Mutating a minibinder against a putative Flavobacteriales nitroreductase

The target is a putative NAD(P)H nitroreductase from a Flavobacteriales bacterium, and the binder is an 85-residue helical miniprotein.

Target sequence: MRLKQVESIQWIASRRSVFPKEFEEGTVSKIEIEQLLEAAKWAPTHKSTEPWRFTVIVDPTQKELLINRQVAALFLSKGESEMVKAKADKFRFIGGKSSAVIAIVMKRDIQERLPVNEELWAVACAVQNIHLHSASMNIGGYWSTGAMTNDDSIREFLNLSEDDIHMGWFYLGRYSKTKTLAKPRMIQEDYVNWM

Starting binder: MLSKEEIREIFLEAFDEIMKAEGNEDDSTPEEIEKIFDDMLKRLKEEGADDEEDIQKEFVRKMIVYSGIDGSEEADKVLERILNR

Computed backbone of the complex, before any changes:
């Protein structure tokens, strides 16, 4: 095995989710976010539909508005049980800890030249590129696909077309905690079949 | 009335169960877990809340807010069970 290949694999292996509880004071700058989003556009995309769309929310007033819409949507949909109140508090915590919030959207091709899943896969590749680049820039990233992602009030806030799919939120923050241990992954025998 | 040690045992046992339900996405160290527990106790003391229902509510809130998990159906079932103990 060539040693140069190991450097590339080490970079890919260094990418991890950095959860908002690990986020620290400080901002992720507009220039840094632009660099992350530049990485996204190099994802493979069948028929060149380039379906990824991003809404970047850095302004504190806009973040608070988003959080309030998420909480209101949650309560209208699920009521106000203790579990739901705790999930509302989670939105406030995550939004408050994050320097930036990026809405991830798949823009459906108007001509529908591809099955929907192929456009979803392309957006997922674009998000992986963002995540890989964030690791190289020491920017913490966390992709959340949880509740209220496709609620009508959230779709209205994002100005989504009917066929567009909101694929969740990518949260950004500064962090300094060094974790050098990656969780074990399957050995190739478990996920590779040679024929 | 539960002692601090009894509360700690309930917390650690429930934490392990929740992490297994979530596929161990949170990789907190033992020291980080102990800090979560200490923060939970500090908040309960500051609010003057020490009965079992208050402890259970704060634990569930802390797990949902802090864990960084997206919340699986299995994890929600564990947390709901804790709220109804």

The site centers on a lysine-rich helical stretch of the target, from E82 to F93, along with K21, Y142 and a loop bearing K183. The binder starts with its third and fourth helices against that stretch and an acidic loop near K21 and K183. All structures and outcomes here come from computer predictions judged at the interface, not from measurements. Each design mutates the best one so far, called the parent.

Design 1. S67→E/G71→D changes a binder serine that grazes target K21 and a loop glycine with no stable contact. According to the prediction, the pair makes the binder much worse at holding the target, and no reliable pose emerges. Acids seem a natural match for nearby lysines, so charge offers no obvious explanation.

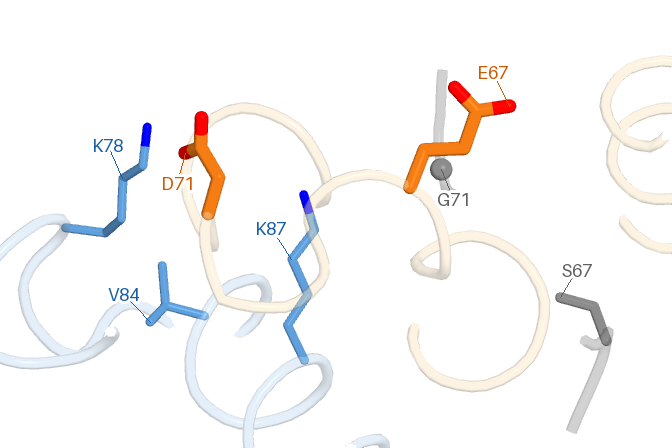
S67→E/G71→D overlaid on the parent's pose near target K78, V84 and K87, with old side chains gray, new ones orange and target residues blue. Only one of the repeated predictions is pictured each time, with dashes for its possible hydrogen bonds; the text follows the consensus of the predictions, so the two can differ.

Design 2. N24→D/Y66→N/E80→L alters binder N24, whose backbone hydrogen-bonds to target K183; Y66, which brushes K21; and E80, which rests against M83. Computationally, this binder compares very unfavorably with the parent. Its placement is uncertain, and the three mutations cannot be separated.

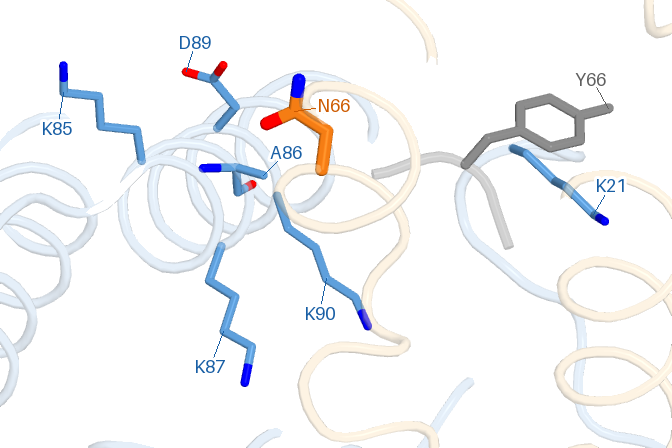
Y66→N on the parent's pose, with target K21, A86, K87, D89 and K90.

Design 3. F59→Y/R81→K makes conservative swaps at two binder positions with no lasting target contact. The predicted affinity trails the parent's by a wide margin, with no dependable pose. Contacts do not explain this, though the added hydroxyl might disturb the binder's own packing.

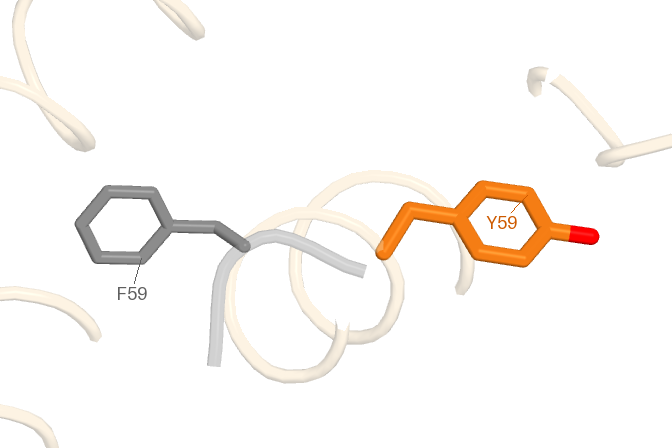
F59→Y on the parent's pose, with no target residue close enough to show.

Design 4. Y66→F/L83→G changes the binder tyrosine beside target K21 and a leucine lying against target M83. For modelled binding, the combination is strongly detrimental, and the complex cannot be placed with confidence. Glycine removes a hydrophobic side chain and tends to loosen helices, making it a plausible but unproven culprit.

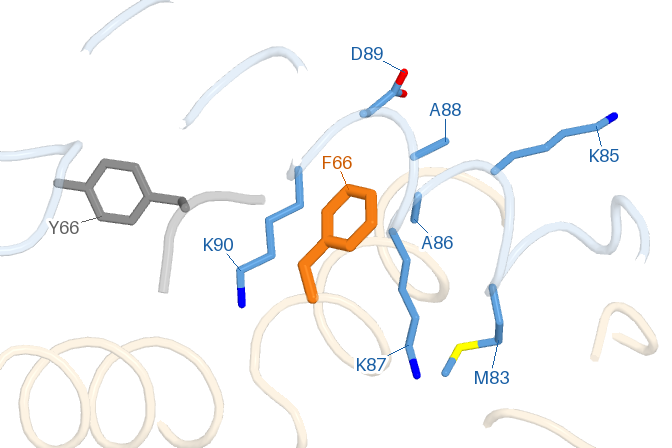
Y66→F on the parent's pose, beside target residues including M83, A86, K87 and K90.

Design 5. Y66→F/G68→L/E80→N combines the same tyrosine swap with mutations at binder G68, whose backbone hydrogen-bonds to target Y142, and E80, which meets M83. The prediction has this binder holding the target far less well, with no trustworthy pose. Leucine may not suit a turn just past helix 3, where glycine's flexibility could matter.

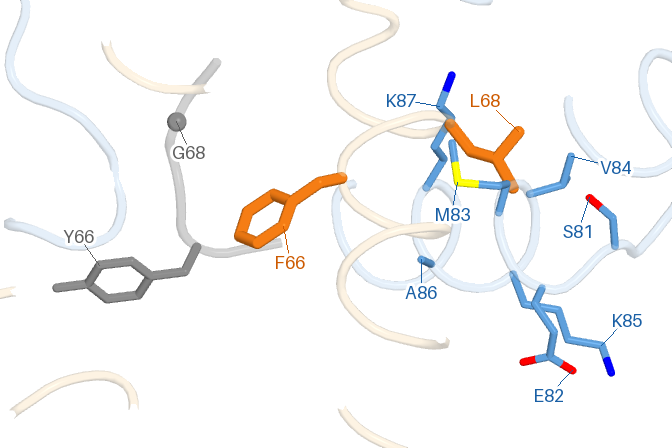
G68→L and Y66→F on the parent's pose, with target S81 through K87.

Design 6. N24→Q/S28→T/S67→E changes binder N24, bonded through its backbone to target K183; S28, hydrogen-bonded to K21; and S67, at the edge of K21. In the computation, this binder compares favorably with the parent and takes its place. Q24 keeps the backbone bond, T28 only skims K21, and E67 forms a salt bridge with that lysine. The charge pair may help offset lost hydrogen bonds from E25 to K183 and from G68 and D70 to Y142. Since S67→E also appears in design 1, its context evidently matters.

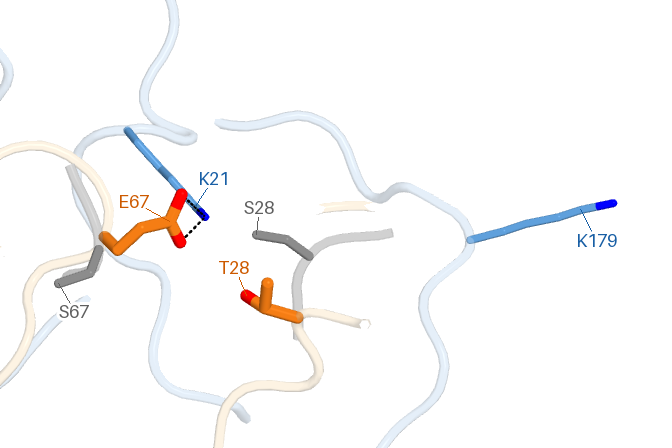
S67→E and S28→T with target K21 and K179.

Design 7. Y66→F/G71→D/V78→A mutates binder Y66, now nestled against target K21 and F93; G71, which brushes K87; and V78, which has no stable target contact. Expected affinity falls far below the parent's, and the pose is unresolved. Shrinking V78 could weaken the binder's core, but nothing here isolates it.

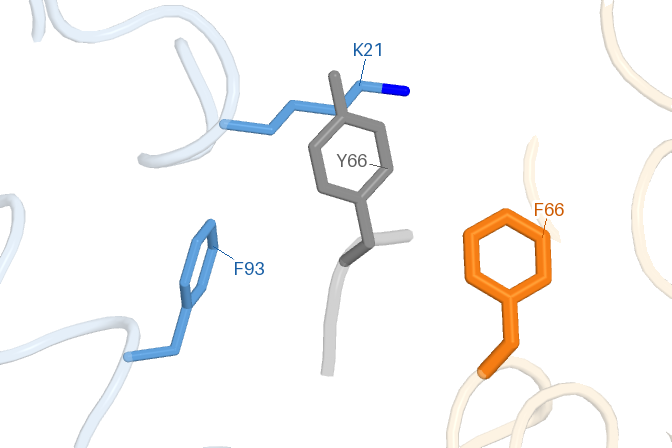
Y66→F on the parent's pose, with target K21 and F93.

Design 8. Y66→G/E67→K replaces the binder ring that meets target K21 and F93 and the glutamate paired with K21. The mutations are predicted to be highly detrimental to binding. No reliable pose results, perhaps because lysine would face lysine while glycine destabilizes the end of the helix.

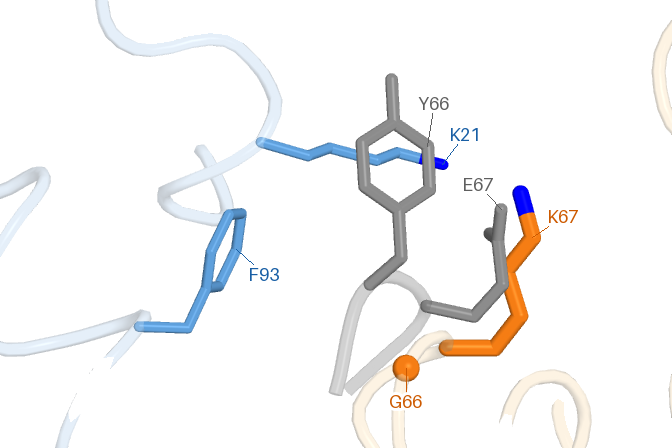
Y66→G/E67→K on the parent's pose, with target K21 and F93.

Design 9. Y66→M/E67→V changes the same two binder residues, the ring against target K21 and F93 and the acid bridging to K21. By the prediction, the binder is about as good at holding the target as before, and the parent stays. M66 just reaches K21, and V67 makes no steady contact. New hydrogen bonds, from binder T28 to K21 and from E25 to the backbone of target S17, may compensate. Neither the ring nor the salt bridge appears indispensable.

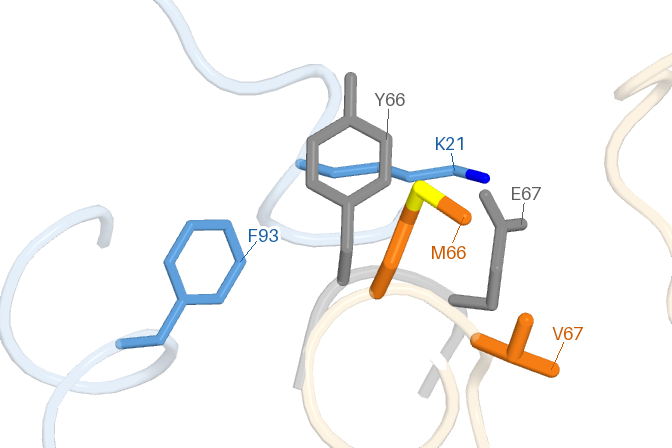
Y66→M/E67→V with target K21 and F93.

Design 10. R61→D/G71→L mutates binder R61, which lies against target A86 and salt-bridges to D89, and G71, just within reach of K87. Computationally, the binder fares much worse than the parent and has no convincing pose. Placing an acid opposite D89 probably turns attraction into repulsion, though the leucine may contribute.

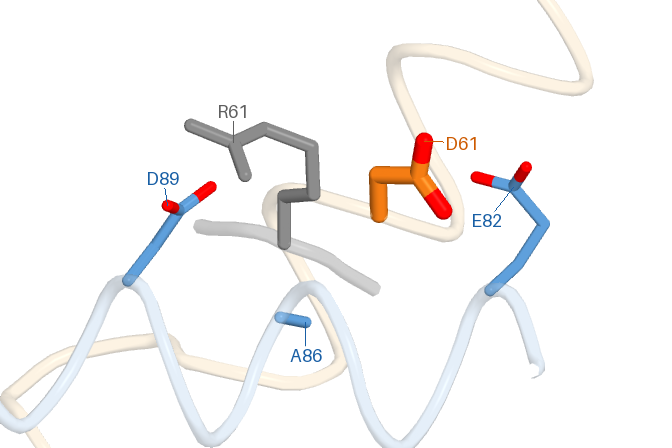
R61→D on the parent's pose, with target E82, A86 and D89.

Design 11. V65→L/D76→M changes binder V65, tucked against target D89, K90 and F93, and D76, which salt-bridges to K87. The computed affinity lags far behind the parent's, and the pose is uncertain. Leucine may crowd a spot sized for valine, and methionine cannot replace the charge pair.

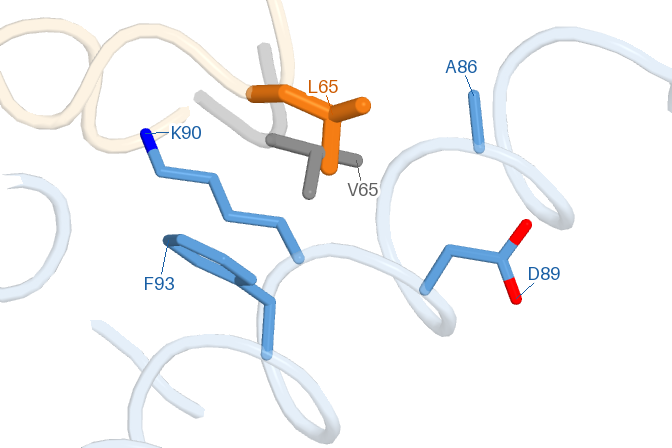
V65→L with target A86, D89, K90 and F93.

Design 12. D27→K/K62→Y replaces binder D27, which touches and hydrogen-bonds to target T180, and K62, which has no lasting contact. For predicted binding, the pair is beneficial, and this becomes the parent. Y62 hydrogen-bonds to target K21, while the backbones of K27 and G68 bond to K183 and K90 respectively. Trading a positive charge for a hydroxyl that can reach K21 makes chemical sense, but either mutation could supply the gain.

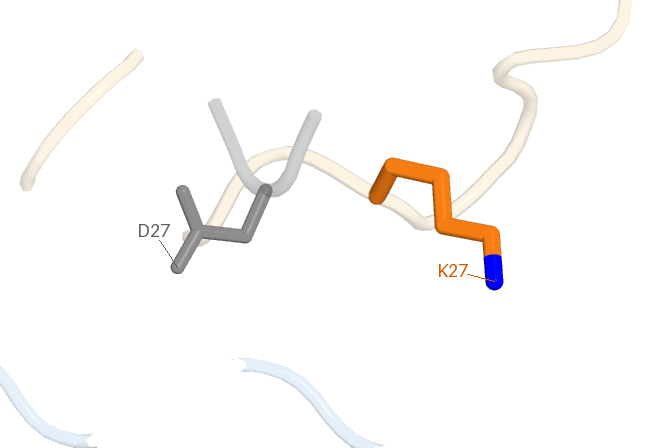
D27→K, with the old binder laid onto the new pose and no target residue close enough to show.

Design 13. E32→T/Y62→G/E67→K mutates binder E32, now salt-bridged to target K183, and Y62 and E67, both partners of K21. The prediction makes this binder far worse at holding the target, with no dependable pose. Removing partners of both lysines while adding a positive charge near K21 is a likely reason.

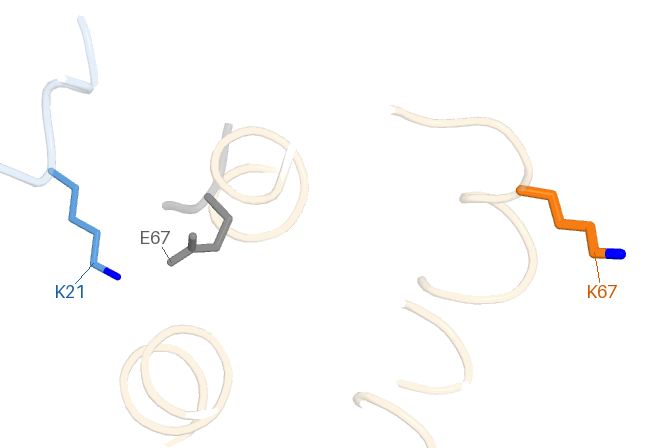
E67→K on the parent's pose, with target K21.

Design 14. L44→A/G71→D changes binder L44, which has no stable target contact, and G71, which grazes target K87. The modelled binding compares favorably with the parent's, so both mutations carry forward. A44 stays out of the interface, while D71 lies against K87 and forms a salt bridge with it. Binder Q24 gains a hydrogen bond to K183, and G68 loses its bond to K90. The new bridge is an appealing explanation, but G71→D also appears in designs 1 and 7, so any benefit seems to depend on the surrounding sequence.

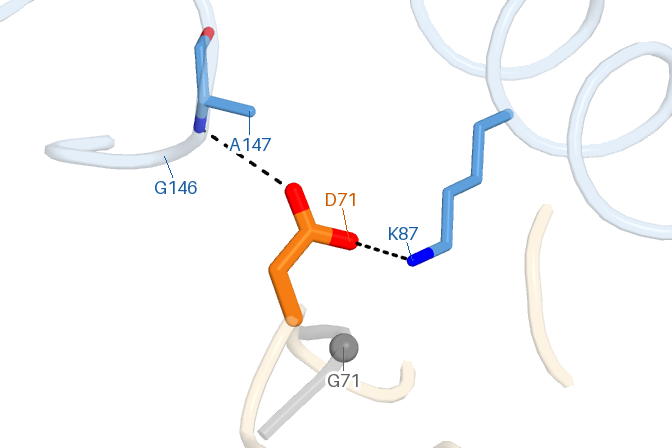
G71→D with target K87, G146 and A147.

Design 15. D38→E/Y66→F alters binder D38, with no steady target contact, and Y66, which rests on target F93. Predicted affinity roughly equals that of the parent, which is kept. E38 makes no lasting contact, and F66 still meets F93, suggesting the hydroxyl is dispensable here. At target K183, the Q24 hydrogen bond gives way to a K27 backbone bond and an E32 salt bridge. This result cautions against blaming Y66→F for designs 4, 5 and 7.

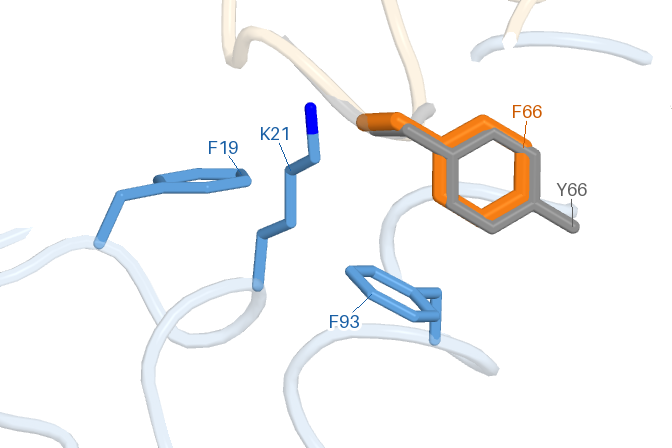
Y66→F with target F19, K21 and F93.

The best design overall is design 14, carrying N24→Q/D27→K/S28→T/L44→A/K62→Y/S67→E/G71→D. It has a confidently modelled interface and is predicted to bind far better than the start.

Final binder: MLSKEEIREIFLEAFDEIMKAEGQEDKTTPEEIEKIFDDMLKRAKEEGADDEEDIQKEFVRYMIVYEGIDDSEEADKVLERILNR

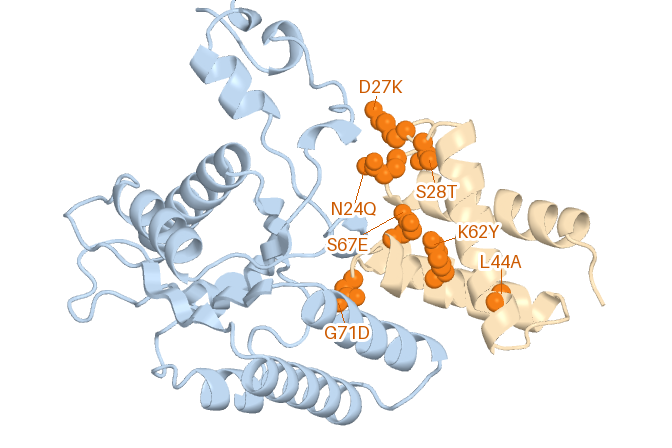
The final complex, with the target pale blue, the binder pale orange and side chains that differ from the start as orange spheres.

What does this target want? The predictions favor a hydrophobic center surrounded by complementary charges. Binder I64 and V65 supply compact nonpolar side chains against the target helix from A86 to F93, and the I69 backbone bonds to K90. Position 66 meets F93 with either tyrosine or phenylalanine, while binder L83, D76 and E80 surround target M83.

Around that center, the favored design sets basic K57 and R61 opposite target E82 and D89, and acidic D71 and D76 opposite K87. Target K21 takes acidic or hydrogen-bonding partners, here E67 and Y62, although the salt bridge can be traded for other contacts. K183 accepts various polar partners, here Q24.

The predictions disfavor designs with like charges facing each other at binder positions 61 or 67, glycine in place of large helical residues at 62, 66 or 83, or leucine at 65 or 68. Each of those mutations came with others, so these are cautions rather than isolated effects.